# Side-chain swaps in a nanobody against a DUF1697 protein

A surface that mixes charges, hydrophobic side chains and exposed backbone asks a binder to replace lost water with hydrogen bonds while fitting around the nonpolar groups. The site considered here, on a DUF1697 domain-containing protein from Kordiimonadales, poses this problem across helices, strands and loops. All structures and binding effects below come from computation, not experiment.

Target sequence: MTVWIALFRGINVGGNNIVPMKELRTLLEGIGFSGVQTYIQSGNAVFSSSETSAEKIRTLILKSVEEKFGFTTKIMMLQRDELEAAVSANPFPEGEADPKMLHLFFLGARPENTDLAVFDQWKKDSESIALIGDVFYLHAREGIGRSKTAERAERLLAVSATARNWRSSCKILELAQSV

Starting nanobody: QVQLVESGGGLVQAGGSLRLSCAVSGRTSSSYLFGWFRQAPGKEREFVAGIRWKGDKTYVADSAKGRFTISRDNAKNSVYLQMDSLKPEDTALYYCAASQASTTGPYSNERLYEYWGQGTQVTVSS

In silico complex, binder last:
Amino acid sequence: MTVWIALFRGINVGGNNIVPMKELRTLLEGIGFSGVQTYIQSGNAVFSSSETSAEKIRTLILKSVEEKFGFTTKIMMLQRDELEAAVSANPFPEGEADPKMLHLFFLGARPENTDLAVFDQWKKDSESIALIGDVFYLHAREGIGRSKTAERAERLLAVSATARNWRSSCKILELAQSV
Amino acid sequence: QVQLVESGGGLVQAGGSLRLSCAVSGRTSSSYLFGWFRQAPGKEREFVAGIRWKGDKTYVADSAKGRFTISRDNAKNSVYLQMDSLKPEDTALYYCAASQASTTGPYSNERLYEYWGQGTQVTVSS
């Protein structure tokens, strides 16, 4: 059995793509996943399955969501060990004291161009950035909402990226460890 | 894609000097941060000195301040640690490390560094 984490993008945003968390849990249980738990409306699910292919799991979930709710979404798949490694590798421990200002961007692939100097014209002096493995870390001391670094990360890294703040990342890991 | 190879370690008497070299190869940029770390037997790895590839800004740990100097040579793609007035407590395996992180926090945080060399041994006899 493998413990999986599904990070949804673009559900329950501004009254669009509405997915009640109870219905999402029922949907995932109906697919055959065990120990299903969800965390907050942005769509963070943890569960166990004997399936070892992230692509097969993603395909099953996306198909079921489209059939039940009538829209297509994007999902970043992680194993528990991958999230654990990402949390343990946090290069900005000073940001843990303000966990809504520290964000992990889980990348769909290792960026081929890893020169972070491309961020220089967008990054504020108050912001710290690092790329460790397949995770881009942003500590935005003035908040992420107006951060041009956050806004441009996916384009500049040229890979898909799904962001969660430190508080959420740690809570999702806690849930994954309880499965 | 960055590779780091340390050299210049060896045996030296207390009060002596050594110069460590770190040959840098692969894809880097002017924004890279380079650091020297060391680990004595039975102790945690600790920061010694750091330098950005551009701009000559350096940081040196308190234990090495006034004795160690970090520098770079862009033409040779190398980072150096000049160690003077060596003491027996400087005995350790010395690592070169590299990071493309941009941080307002301390350079001494080893989690900033994604790339590490294999290390070079420095032994200071009393």
């Amino acid at each position: 059995m493998t413990v999986w984490i599904a990070l949804f993008r673009g559900i329950n945003v501004g009254g669009n793509n509405i997915v009640p968390m109870k219905e999402l849990r029922t949907l995932l249980e109906g697919i055959g996943f065990s120990g299903v738990q969800t965390y907050i409306q942005s769509g963070n699910a943890v569960f166990s399955s004997s399936e070892t292919s992230a692509e097969k799991i993603r395909t099953l979930i996306l198909k079921s969501v489209e059939e039940k709710f009538g829209f297509t979404t994007k999902i970043m798949m992680l194993q528990r060990d991958e999230l654990e490694a990402a949390v343990s590798a946090n290069p900005f421990p000073e940001g843990e004291a303000d966990p809504k200002m520290l964000h992990l961007f889980f990348l769909g692939a290792r960026p081929e161009n890893t020169d972070l100097a491309v961020f220089d014209q967008w990054k504020k002096d108050s912001e710290s950035i690092a790329l460790i493995g397949d995770v881009f870390y942003l500590h935005a001391r003035e908040g992420i909402g107006r951060s041009k670094t956050a806004e441009r990360a996916e384009r500049l890294l040229a890979v898909s990226a799904t962001a969660r703040n430190w508080r959420s990342s740690c809570k999702i890991l806690e849930l994954a460890q309880s499965v | 894609q960055v590779q780091l190879v340390e050299s210049g370690g060896g045996l030296v008497q207390a009060g002596g000097s050594l110069r460590l070299s770190c040959a840098v190869s692969g894809r880097t940029s002017s924004s890279y941060l380079f650091g020297w770390f060391r680990q004595a037997p039975g102790k945690e790895r600790e920061f010694v000195a750091g330098i950005r590839w551009k701009g000559d800004k350096t940081y040196v740990a308190d234990s090495a301040k006034g004795r160690f100097t970090i520098s770079r040579d862009n033409a040779k793609n190398s980072v150096y640690l000049q160690m003077d007035s060596l003491k027996p407590e400087d005995t350790a395996l010395y690592y070169c490390a590299a990071s493309q992180a941009s941080t307002t926090g301390p350079y001494s945080n080893e989690r900033l560094y994604e790339y590490w060399g294999q290390g070079t041994q420095v032994t200071v006899s009393s």

Residues are numbered sequentially along each chain, without an antibody numbering scheme. Each swap is made in the working design, the best so far, and compared with it.

## Design 1: S31→Y

Binder S31, in CDR1, grazes target D115 and A117. With S31→Y, the predicted association deteriorates sharply. The variant has no reliable placement on the target, perhaps because a phenol ring needs far more room than serine.

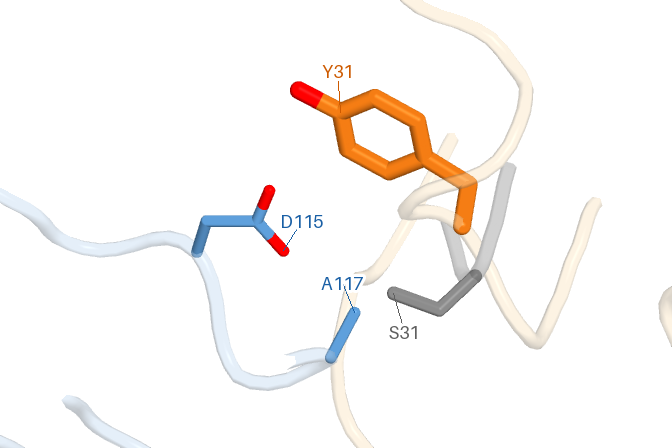
S31→Y beside target D115 and A117, with the old side chain in gray, the new one in orange and target residues in blue. Throughout, dashed lines are the polar contacts of just the one model drawn; the text counts only contacts that most of the models share.

## Design 2: R111→L

Binder R111, in CDR3, hydrogen-bonds to the backbone of target S88. The R111→L mutant is predicted to bind far less avidly than the working design. Its binding mode is uncertain. Leucine has no side-chain donor, so losing that bond is a plausible cause.

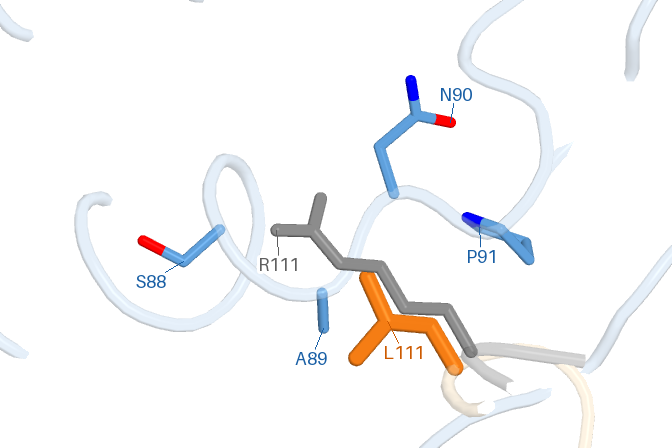
R111→L with target S88, A89, N90 and P91.

## Design 3: R27→E

Binder R27, in CDR1, only brushes target N113. By prediction, R27→E is a loss for binding. Glutamate finds no lasting partner, although binder S31 and S102 gain contact with target A117 and I129, respectively. A negative charge may be unwelcome near target E112.

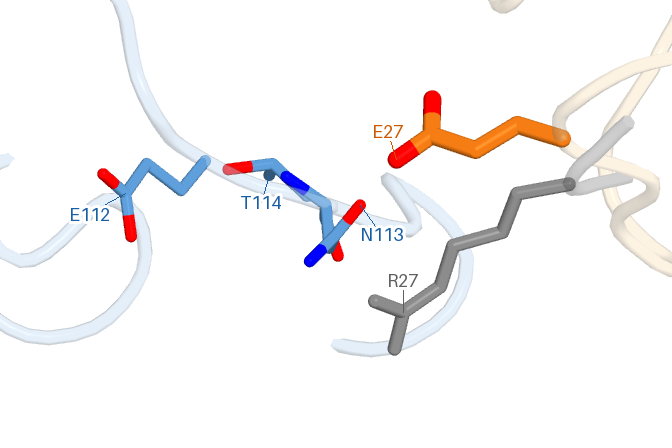
R27→E with target E112, N113 and T114.

## Design 4: G105→T

Binder G105, in CDR3, makes marginal contact with target E94. With G105→T, the modelled association improves, and the swap is carried forward.

Threonine rests against E94, and CDR1 engages more closely: binder S29 lies against target D115, S30 hydrogen-bonds to it, and S31 bonds to the backbone of target L116. Binder Q100, S102 and T104 give up hydrogen bonds to target L116, K123 and S128, respectively. The β-branched residue probably adds surface and restricts a flexible loop, allowing the interface to resettle.

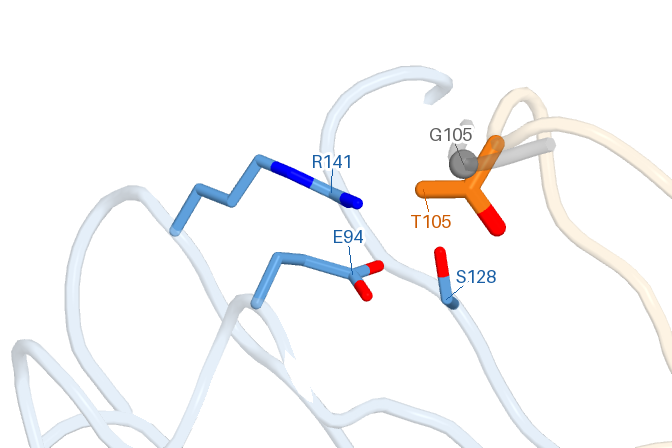
G105→T with target E94, S128 and R141.

## Design 5: Y115→E

Binder Y115, in CDR3, hydrogen-bonds to target R110. The Y115→E mutant is expected to bind less avidly than the working design. Glutamate hardly reaches R110, and binder L112 loses contact with target F92. Opposite charge apparently cannot replace the reach and shape of tyrosine.

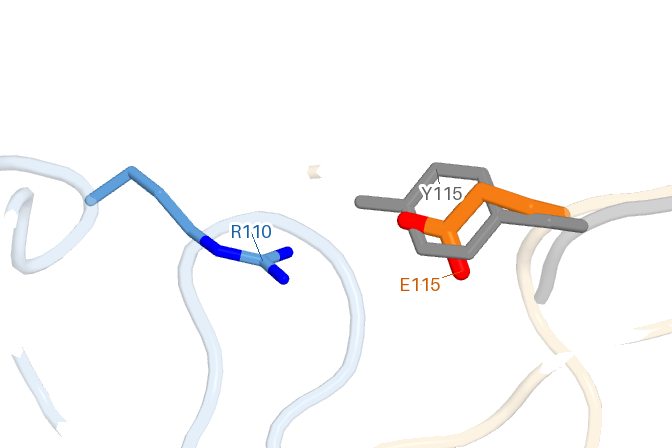
Y115→E with target R110.

## Design 6: S31→Y

In the working design, binder S31 now touches target L116 and hydrogen-bonds to its backbone. Here S31→Y is a large computed loss for binding. No dependable complex emerges. As in design 1, the ring probably does not fit, and it also removes a hydroxyl placed close to the target backbone.

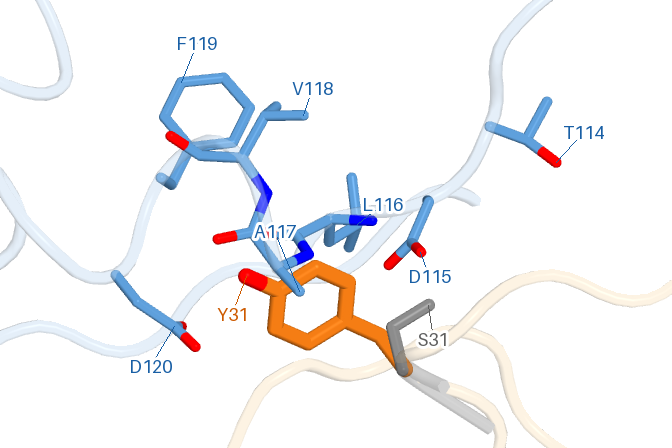
S31→Y laid onto the earlier design's pose, with target residues T114 through D120.

## Design 7: S29→R

Binder S29, in CDR1, lies against target D115. With S29→R, the predicted association deteriorates greatly. The variant cannot be placed with confidence, despite the prospect of pairing arginine with aspartate. Its long, flexible side chain may be hard to seat here.

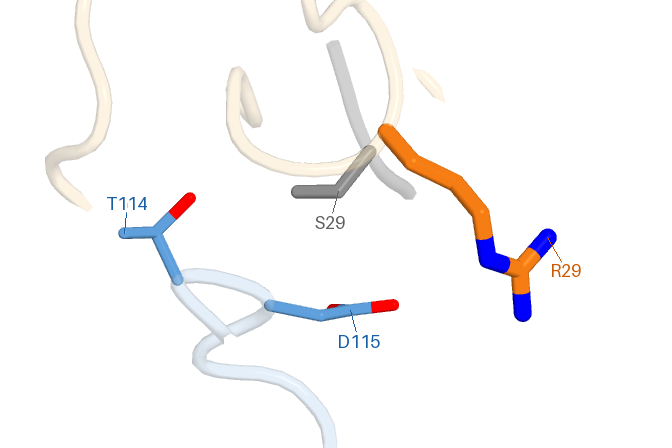
S29→R laid onto the earlier design's pose, with target T114 and D115.

## Design 8: A101→Y

Binder A101, in CDR3, sits against A130 on a target strand. The A101→Y mutant is predicted to bind much less avidly than the working design. Its position on the target is unresolved. Facing alanines allow a close approach, which a ring would probably obstruct.

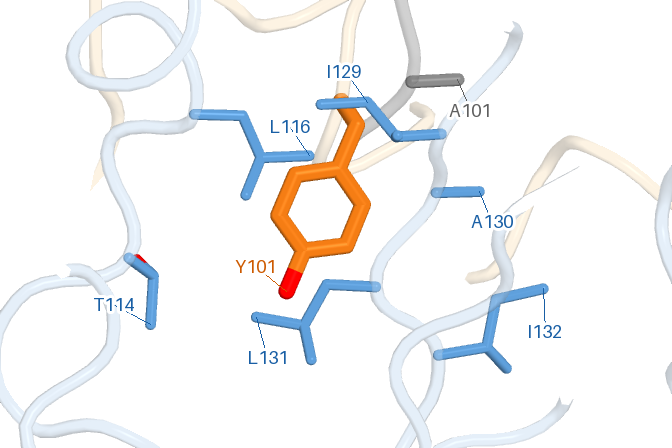
A101→Y laid onto the earlier design's pose, with target T114, L116 and I129 through I132.

## Design 9: Q100→T

Binder Q100, in CDR3, contacts target L131, and their backbones are hydrogen-bonded. In the calculation, Q100→T is a major loss for binding. No convincing arrangement is found. Threonine could in principle keep the backbone bond, so its shorter reach or its branching near the main chain is the likelier problem.

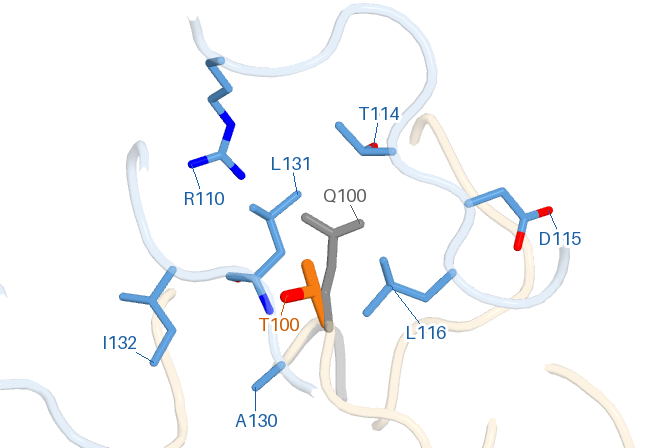
Q100→T laid onto the earlier design's pose, with target T114, L116, A130 and L131 among the residues drawn.

## Design 10: S31→V

Binder S31 touches target L116 and bonds to its backbone. With S31→V, the computed association deteriorates severely. The binding mode is again uncertain. Valine is much smaller than tyrosine but is branched and lacks a hydroxyl, suggesting that this position needs to be both compact and polar.

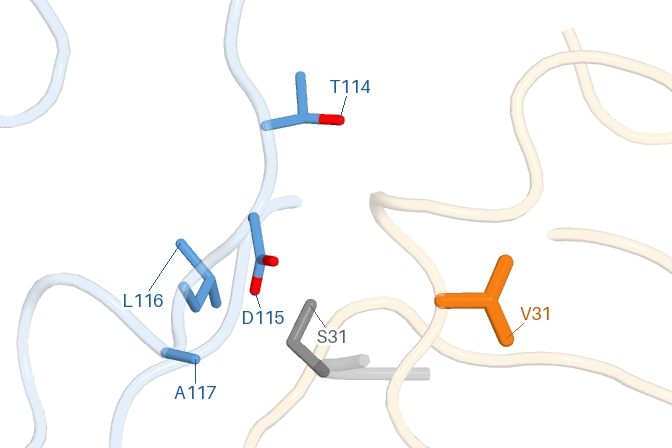
S31→V laid onto the earlier design's pose, with target T114, D115, L116 and A117.

## Design 11: L112→I

Binder L112, in CDR3, makes a hydrophobic contact with target F92. The L112→I mutant is expected to bind far less avidly than the working design. It has no well-defined placement. The two residues are isomers, so the position of the branch probably matters more than overall hydrophobicity.

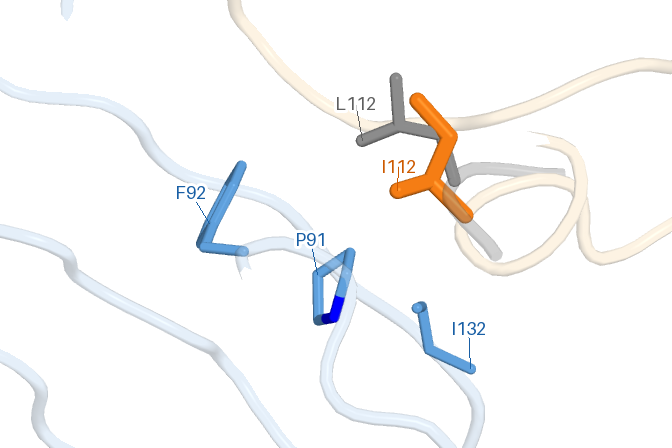
L112→I laid onto the earlier design's pose, with target P91, F92 and I132.

## Design 12: E114→D

Binder E114, in CDR3, forms a salt bridge with target R110, lies against I132 and hydrogen-bonds to the backbone of G133. By prediction, E114→D is a large loss for binding. Aspartate keeps the I132 and G133 contacts but not the salt bridge, and binder L112 leaves target F92. The carboxylate apparently needs glutamate's extra methylene to reach R110.

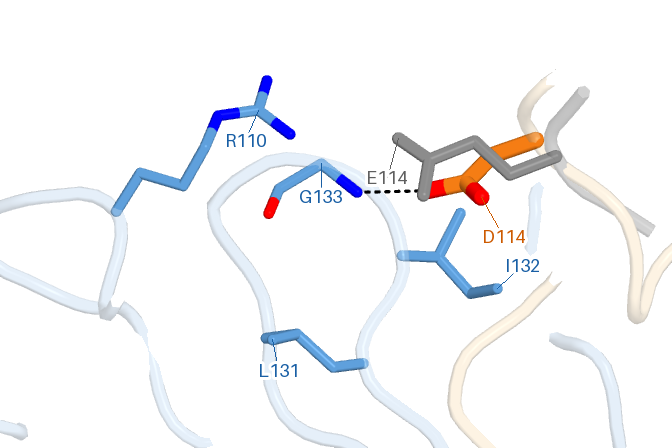
E114→D with target R110, L131, I132 and G133.

## Design 13: L33→I

Binder L33, in CDR1, has no persistent contact with the target. With L33→I, the predicted association improves, and the swap joins G105→T in the working design.

Isoleucine also stays clear of the target. Binder Q100 regains its bond to the backbone of target L116, while binder R111 loses a salt bridge to target E96 that the previous working design makes. These contacts do not clearly explain the gain, which may come indirectly from packing within the nanobody.

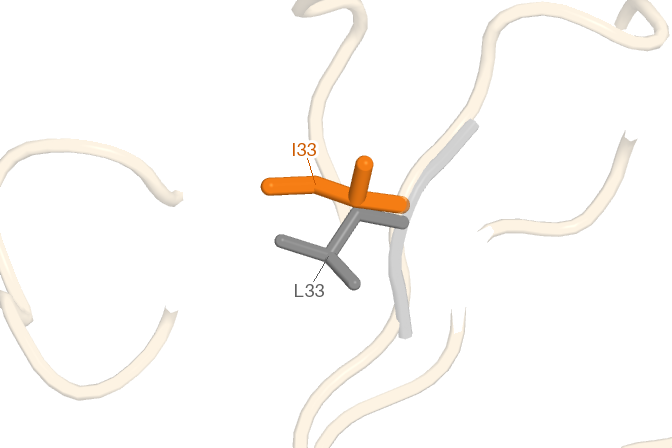
L33→I, with no target residue close enough to be drawn.

## Design 14: S29→H

Binder S29 touches target D115 and, in the current working design, hydrogen-bonds to it. The S29→H mutant is predicted to bind more avidly, and it becomes the working design.

Histidine gives up that bond for one to the backbone of target E112 and lies along N113, T114 and D115. Binder T104 gains a bond to target R141, and binder R111 recovers its salt bridge with target E96. A compact, flat, polar ring seems to cover this loop in a way that neither serine nor arginine can.

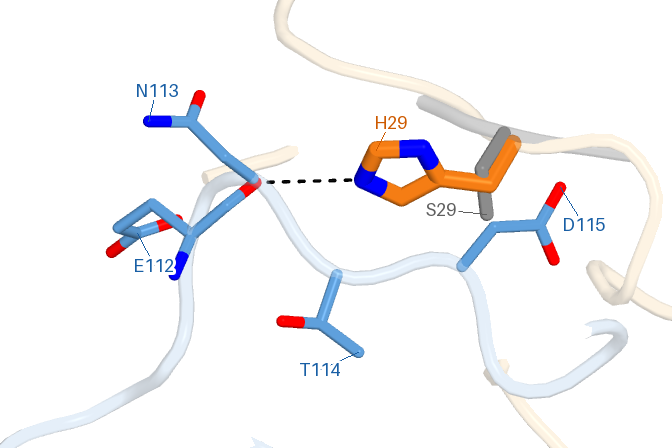
S29→H with target E112, N113, T114 and D115.

## Design 15: L112→S

Binder L112 still rests on target F92. In the model, L112→S is a severe loss for binding. No trustworthy complex is obtained. Small, polar serine would presumably leave the aromatic ring poorly covered.

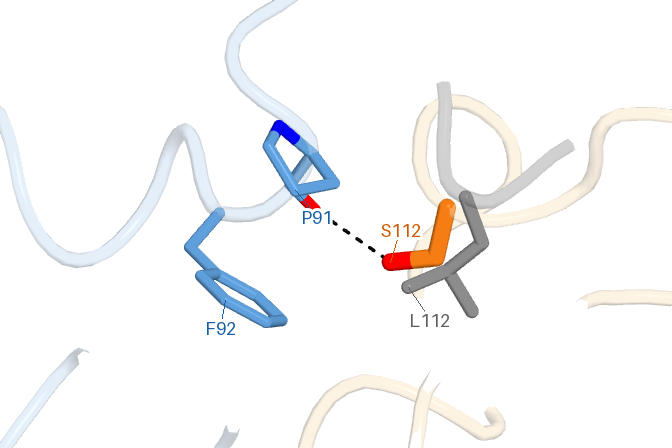
L112→S laid onto the earlier design's pose, with target P91 and F92.

## Design 16: T104→K

Binder T104, in CDR3, hydrogen-bonds to target R141. With T104→K, the predicted association holds about level, and the working design keeps threonine. Lysine lies against target D125 instead, so the new contact may roughly offset the lost bond.

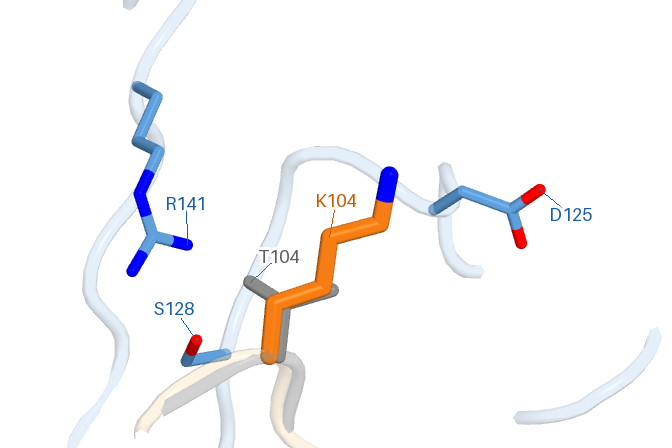
T104→K with target D125, S128 and R141.

## Design 17: E114→Q

Binder E114 pairs with target R110, touches I132 and bonds to the G133 backbone. The E114→Q mutant is expected to bind much less avidly than the working design. Of these contacts, glutamine keeps only I132. Binder Y115 also loses its bond to target R110, although the backbone of binder T104 gains one to target S128. Together with design 12, this suggests that both charge and length are needed.

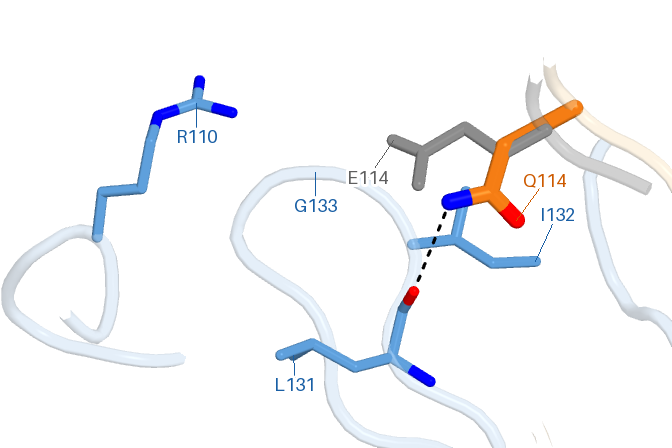
E114→Q with target R110, L131, I132 and G133.

## Design 18: L112→Y

Binder L112 contacts the ring of target F92. Computationally, L112→Y is a large loss for binding. The variant finds no reliable binding mode, although aromatic rings often pair well. With isoleucine and serine also disfavored, the space seems to suit leucine's particular size and shape.

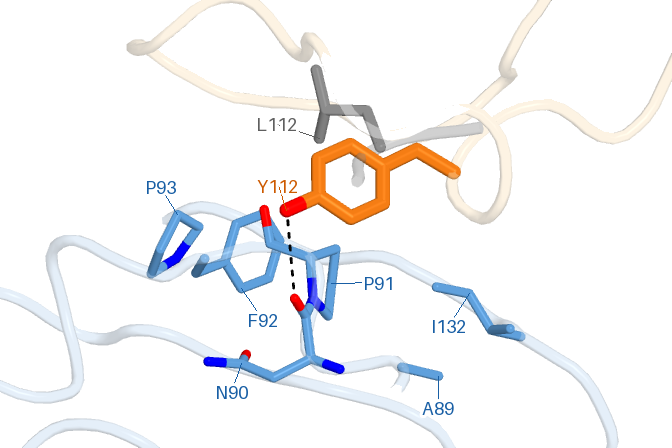
L112→Y laid onto the earlier design's pose, with target A89 through P93 and I132.

## The final design

The best overall is design 14, which carries G105→T, L33→I and S29→H. It is predicted to bind far better than the starting nanobody, and its interface is modelled with confidence.

Final nanobody: QVQLVESGGGLVQAGGSLRLSCAVSGRTHSSYIFGWFRQAPGKEREFVAGIRWKGDKTYVADSAKGRFTISRDNAKNSVYLQMDSLKPEDTALYYCAASQASTTTPYSNERLYEYWGQGTQVTVSS

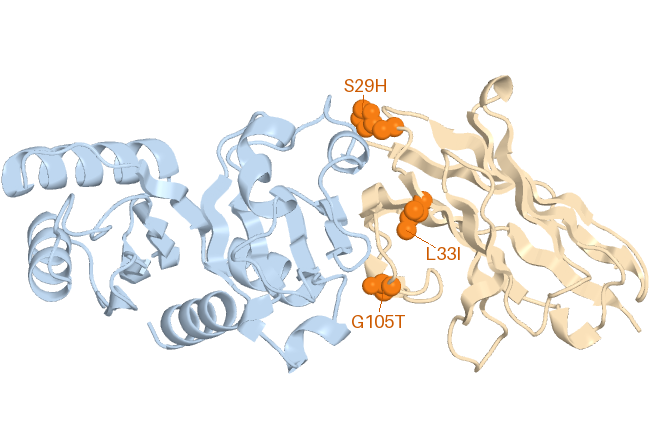
The whole final complex, with the target in pale blue, the binder in pale orange and side chains that differ from the start as orange spheres.

## What this target wants from a binder

The predictions favor a CDR3 that fits closely along the target's I129–L131 strand, where binder Q100 and S102 form backbone hydrogen bonds. Glutamine is preferred to threonine at 100, and a small alanine at 101. Further along the binder, R111 offers donors to the target's S88 and N90 backbone and a charge to E96, while L112 fits against target F92. Binder E114 and Y115 both engage target R110, calling for a full-length acid and a long-reaching hydroxyl. Threonine is favored over glycine at binder 105, where it hydrogen-bonds to target E94 in the final model, and position 104 accepts threonine or lysine.

In CDR1, the predictions favor polar side chains along target E112–A117: arginine at 27, histidine at 29 and a small serine at 31, with the untested S30 also bonding to target D115. Isoleucine at binder 33 appears to help without touching the target.

The models argue against bulk at binder 31 and 101, valine at 31, arginine at 29, leucine at 111, and glutamate at 27 or 115. They also disfavor the conservative-looking swaps L112→I, E114→D and E114→Q, so shape and reach appear to matter here as much as chemical class.